# Variants of an antibody Fv against a DUF551 domain-containing protein

The target was a DUF551 domain-containing protein from Alphaproteobacteria: MWQRASTAPFDRDLELAVIDADGEHALVFPCRHILNGWMNAMTRERLDVQPTHWRPWDERHQPLG

The starting Fv, with VH and VL each numbered sequentially, was: VH: QVQLVQSGAEVKKPGSSVKVSCKASGYTFKLYIISWVRQAPGQGLEYLGYIIPLVDQANYNDKFKGRVTITADKSTSTAYMELSSLRSEDTAVYYCARNPMASFSSGIAVWGQGTMVTVSS VL: DVVMTQSPLSLPVTLGQPASISCRSSQSLVDVRGNTYLYWFQQRPGQSPRRLIYKASTRSSGVPDRFSGSGSGTDFTLKISRVEAEDVGVYYCMQHLRAPGTFGQGTKLEIK

All structures and binding effects described here were predicted by computation, not measured in a laboratory.

Variant 1. VL H96D, in CDR-L3, was predicted to destabilize the complex relative to the starting design, our first reference. The histidine had made no lasting contact with the target, and the aspartate variant could not be placed reliably, so the contacts offered no explanation. The edit was dropped.

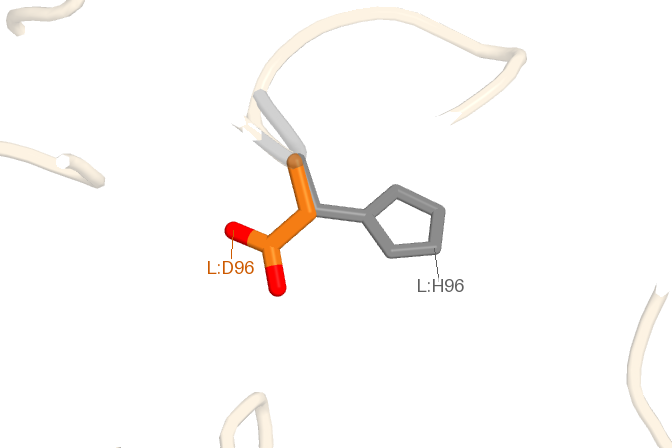
VL H96D is overlaid on the reference pose, with the old side chain gray and the new one orange; target residues, blue in close-ups, are too distant to appear here. In every panel, a dashed line is a polar contact in that particular model; some don't hold up in repeat predictions, and the text doesn't count them.

Variant 2. With VH A102S in CDR-H3 and VL A99S in CDR-L3, the modelled hold on the target became tighter. The pose shifted, and VH 102 traded packing against target L27 and a backbone hydrogen bond with V28 for both kinds of contact with A26. VL 99, which had only grazed target L64 and G65, now hydrogen-bonded to the L64 backbone. VH M101 gained contact with target L27 and V28, while VH S105 lost its bond to target E24 and VL R33 its packing against target R55. Neither edit could be credited alone, and both entered the reference.

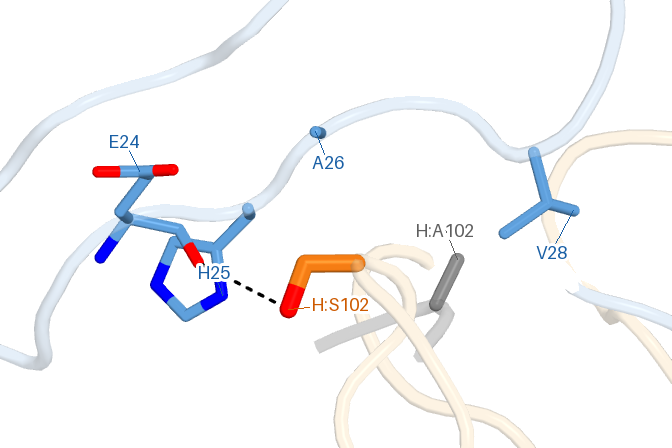
VH A102S is shown with target E24, H25, A26 and V28, the old binder overlaid on the new pose.

Variant 3. Predicted binding after VH M101I, in CDR-H3, was worse than that of the reference. Methionine had lain against target L27 and V28, whereas isoleucine kept only L27, although VL V32 picked up target H61. The shorter, branched side chain probably fitted this hydrophobic patch less well. Methionine stayed.

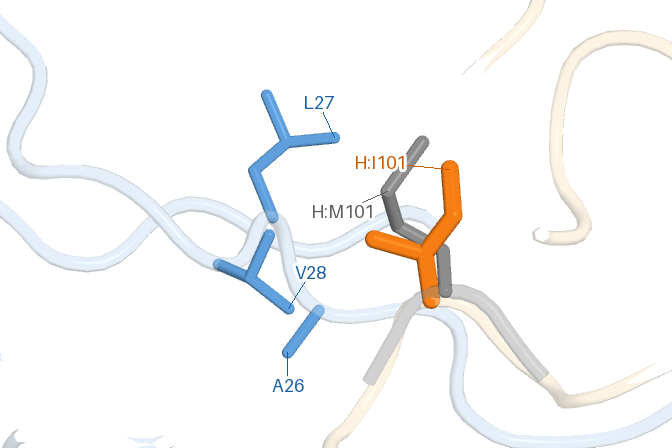
VH M101I is shown with target A26, L27 and V28.

Variant 4. The VH P100R variant, edited in CDR-H3, was computed to be a better binder than the reference. Proline had no stable target contact in that design, while arginine hydrogen-bonded to the backbone of target D22. A long, positive hydrogen-bond donor plausibly suited this acidic stretch. The edit was carried forward.

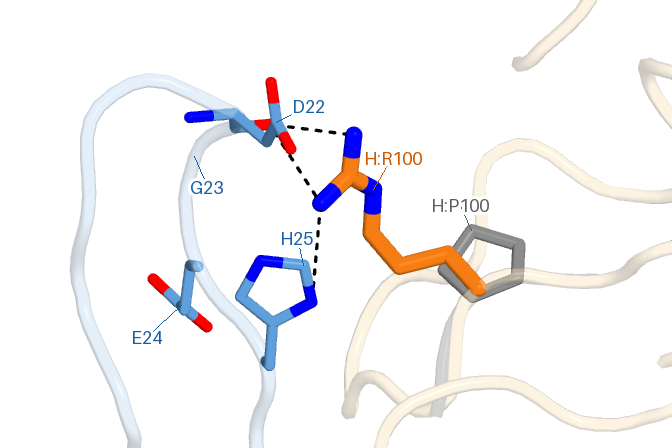
VH P100R is shown with target D22, G23, E24 and H25.

Variant 5. After VL R33E, in CDR-L1, the binder showed a large loss in predicted affinity. Arginine had formed a salt bridge with target E15 and rested against H61, despite the nearby positive charge of R55. The glutamate variant gave no dependable pose, but reversing the charge probably turned attraction to E15 into repulsion. The reference stood.

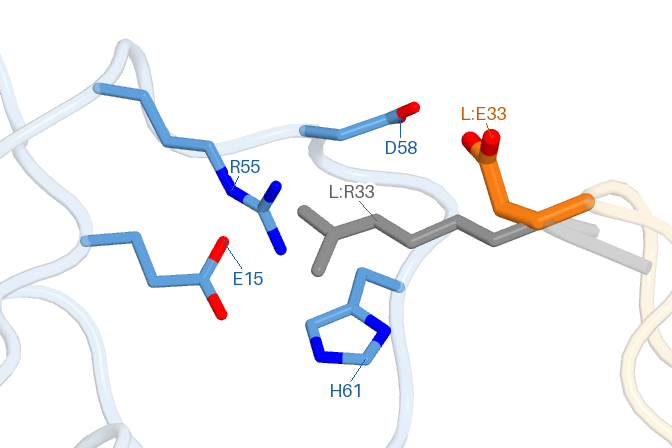
VL R33E is overlaid on the reference pose beside target E15, R55, D58 and H61.

Variant 6. VH A109D, in CDR-H3, was predicted to stabilize the complex. Neither residue touched the target consistently, and the only contact change was the loss of the backbone hydrogen bond between VH S102 and target A26. The contacts did not explain the gain. This variant became the reference.

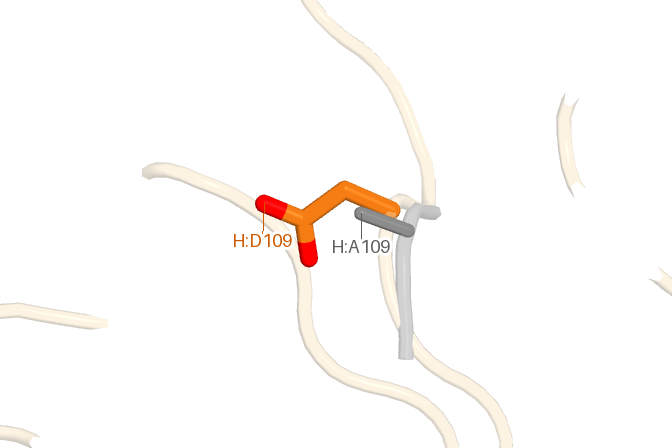
VH A109D is shown with no target residue near enough to draw.

Variant 7. With VH M101I, now made on the updated reference, the modelled hold became far looser. Isoleucine again kept target L27 and gave up V28, this time also touching H25. That added contact apparently could not replace methionine's fit across L27 and V28, and the edit was set aside.

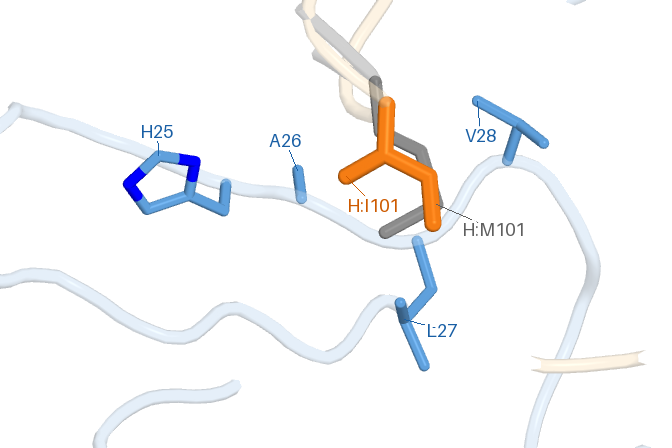
VH M101I is shown with target H25, A26, L27 and V28.

Variant 8. Predicted binding after VH Y50F in CDR-H2 and VH S103F in CDR-H3 was worse than that of the reference. The ring at VH 50 met target L64 with or without its hydroxyl. At VH 103, faint contacts with target A26 and H61 gave way to a faint one with P63. VH I52 gained packing against target L64, and VH S102 a hydrogen bond to the target E24 backbone, so the contacts did not account for the decline. Neither edit was kept.

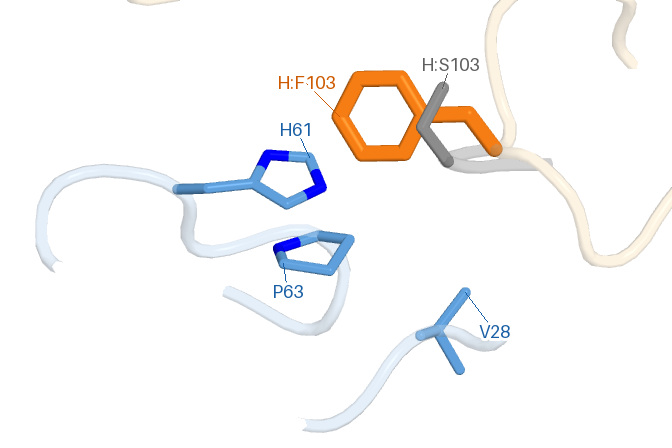
VH S103F is shown with target V28, H61 and P63.

Variant 9. The variant combining VH L54G in CDR-H2 with VL R33K was computed to be a far worse binder. Leucine had covered target L27 and V49, while arginine had paired with E15 and both hydrogen-bonded to and leaned on H61. No trustworthy pose emerged. Glycine removed a hydrophobic side chain, and lysine kept the charge without arginine's flat guanidinium group, so either could have been responsible. Both were dropped.

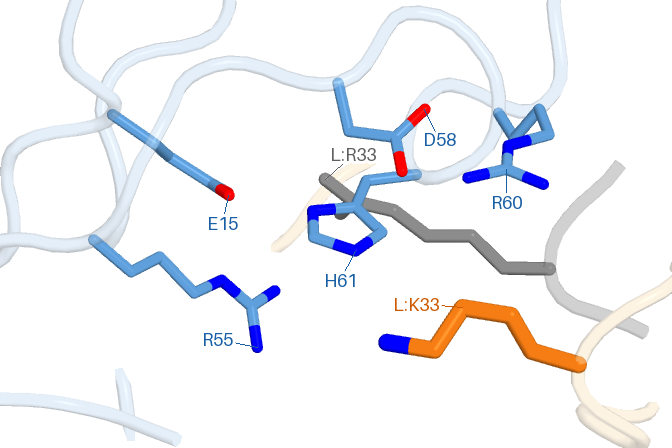
VL R33K is shown with target E15, R55, D58, R60 and H61.

Variant 10. After VH I52R in CDR-H2 and VL L97V in CDR-L3, predicted affinity fell sharply. The original residues had only brushed target V28 and G65, respectively, and the variant's placement was uncertain. A bulky charge near hydrophobic V28 may have been costly, but the edits were not separated. The reference was retained.

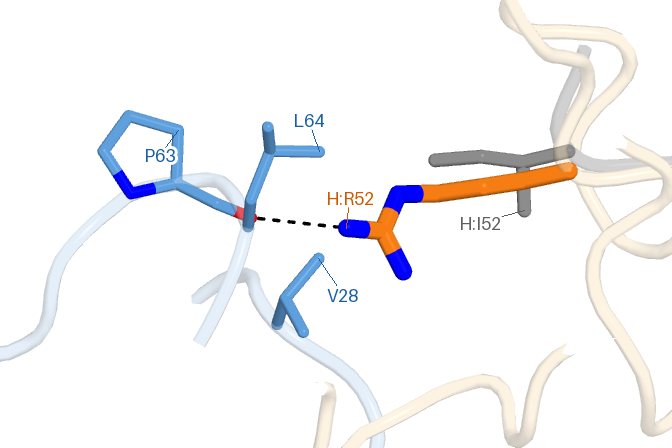
VH I52R is shown with target V28, P63 and L64.

Variant 11. VH Y32W in CDR-H1, together with VL L97A, left the predicted stability of the complex about the same. Tryptophan lay against target H25 as tyrosine had, and alanine skimmed target G65 as leucine had. VH R100 added a hydrogen bond to the target E24 backbone without an evident net benefit. The edits were not carried forward.

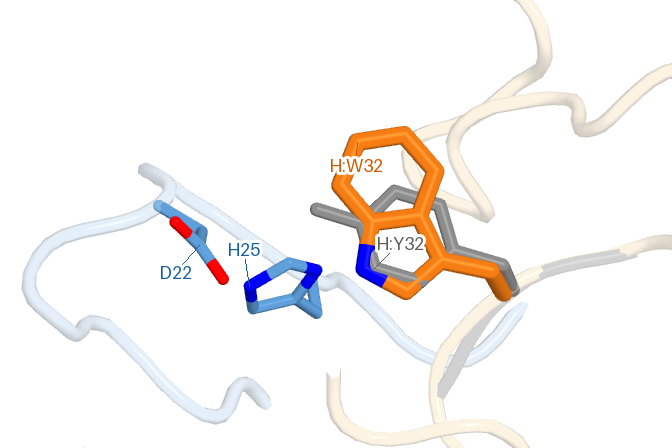
VH Y32W is shown with target D22 and H25.

Variant 12. With VH F104D, in CDR-H3, the modelled hold became tighter. Phenylalanine had no persistent target contact in the reference, and aspartate sat near the like charge of target E24, so the residue's own contacts did not explain the result. VH R100 did gain a hydrogen bond to the E24 backbone, although that bond had also appeared in variant 11 without an improvement. The edit joined the reference.

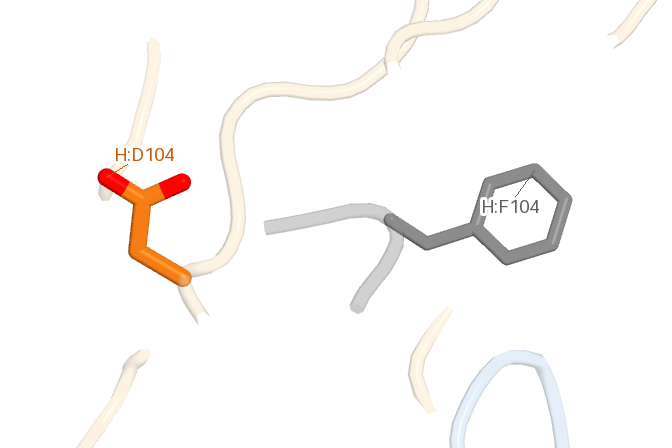
VH F104D is shown with the old binder overlaid on the new pose and no target residue near enough to draw.

Variant 13. Predicted binding after VH L31E and VH Y32L, both in CDR-H1, was far worse than that of the reference. VH L31 had nestled against target V18 and H25, and VH Y32 against H25. The variant could not be positioned with confidence. A charge at a hydrophobic contact, the loss of an aromatic ring, or both may have been the cause. Neither edit was kept.

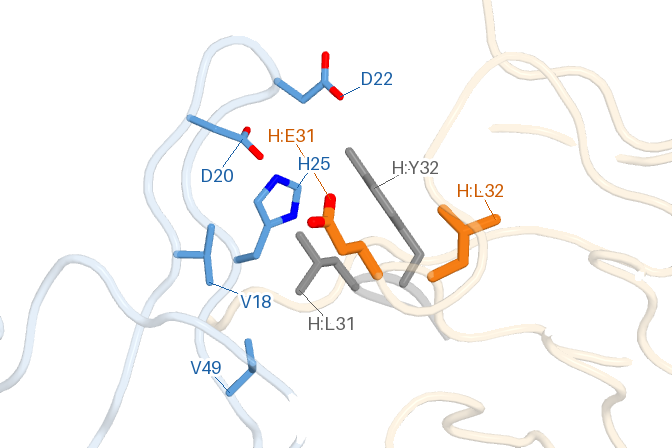
VH L31E and VH Y32L are overlaid on the reference pose beside target V18, D20, D22, H25 and V49.

Variant 14. The VH D56S variant, edited in CDR-H2, was computed to be about as good a binder as the reference. Neither side chain engaged the target steadily, which suggested that this charge mattered little. The reference stayed as it was.

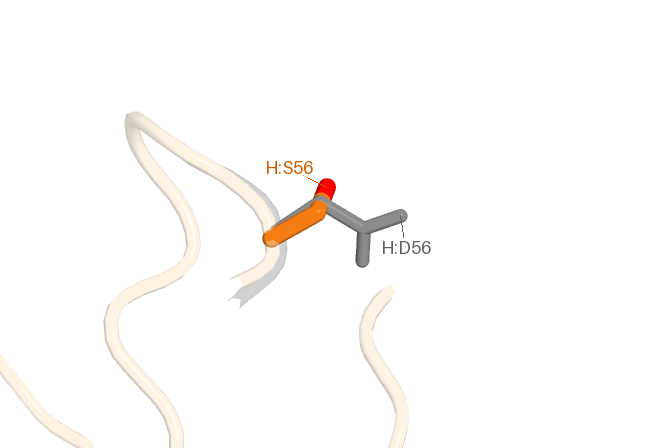
VH D56S is shown with no target residue near enough to draw.

Variant 15. After VH M101I and VH S103P, the binder showed a large loss in predicted affinity. Isoleucine preserved the backbone hydrogen bond with target A26 and packing against V28, but exchanged L27 for L64. VH S103 had hydrogen-bonded to target E24 through its backbone and to E24 and R55 through its side chain. Proline, lacking both an amide hydrogen and a hydroxyl, merely rested against target W2, E24 and R55. Those lost bonds probably contributed, though VH M101I had already been unfavorable alone. Both edits were dropped.

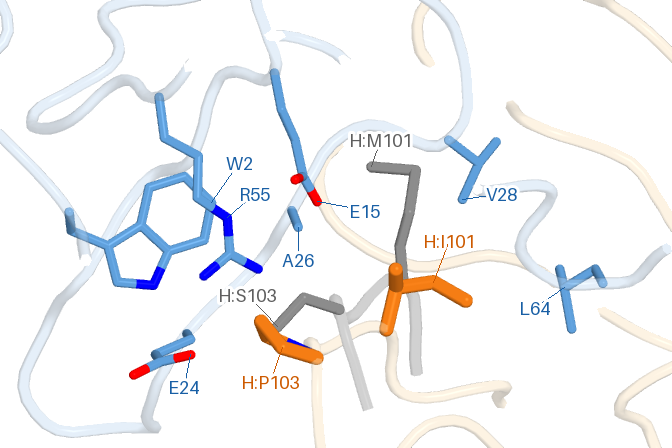
VH M101I and VH S103P are shown with target W2, E24, A26, V28, R55 and L64.

Variant 16. VH M101Y with VL S99A was predicted to destabilize the complex. Tyrosine kept target V28 and reached P63 and L64, but lost L27 and the backbone bond with A26. At VL 99, alanine touched target G65 in place of serine's hydrogen bond to the L64 backbone. Either loss could have mattered, and the reference stood.

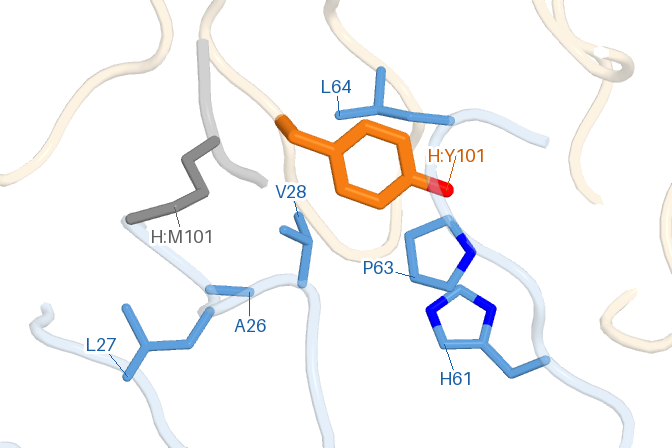
VH M101Y is shown with target A26, L27, V28, H61, P63 and L64.

The best design overall was variant 12, predicted to bind far better than the start. It carried VH P100R, A102S, F104D and A109D, together with VL A99S: VH: QVQLVQSGAEVKKPGSSVKVSCKASGYTFKLYIISWVRQAPGQGLEYLGYIIPLVDQANYNDKFKGRVTITADKSTSTAYMELSSLRSEDTAVYYCARNRMSSDSSGIDVWGQGTMVTVSS VL: DVVMTQSPLSLPVTLGQPASISCRSSQSLVDVRGNTYLYWFQQRPGQSPRRLIYKASTRSSGVPDRFSGSGSGTDFTLKISRVEAEDVGVYYCMQHLRSPGTFGQGTKLEIK

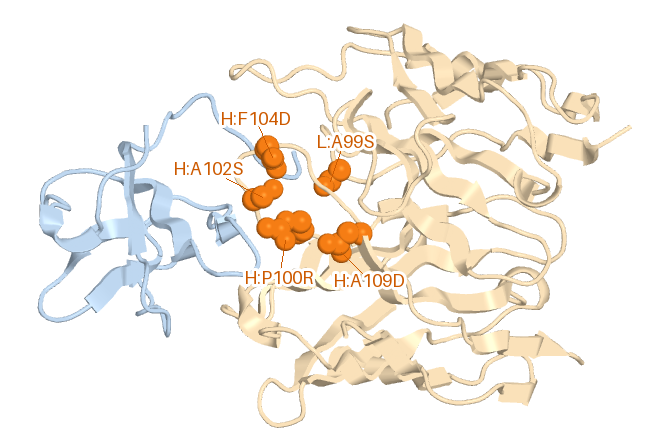
The final complex is shown with the target pale blue, the binder pale orange and the side chains that differ from the start as orange spheres.

So what did this target want from a binder? Along target D22 to V28, the predictions favored an arginine at VH 100 to donate hydrogen bonds to the backbone, a flexible methionine at VH 101 to span L27 and V28, and a small polar serine at VH 103 to engage E24 and nearby R55. Around these, the favored design placed leucines at VH 31 and 54 against hydrophobic target residues, an aromatic ring at VH 32 against target H25, and VH K30, never edited, in a salt bridge with target D48.

On VL, the predictions favored arginine at 33 for target E15 and H61, histidine at 96, which ended up against target L64, and serine at 99 for the L64 backbone. They also favored aspartates at VH 104 and 109, for reasons the contacts left open. Support for VH 31, 32, 54, 102 and 103 and for VL 99 came only from paired edits.

The clearest things to avoid, by these predictions, were isoleucine at VH 101 and an acidic residue at VL 33 or 96. Less certainly, they argued against charges at VH 31 or 52, glycine at VH 54, and proline or a bulky ring at VH 103.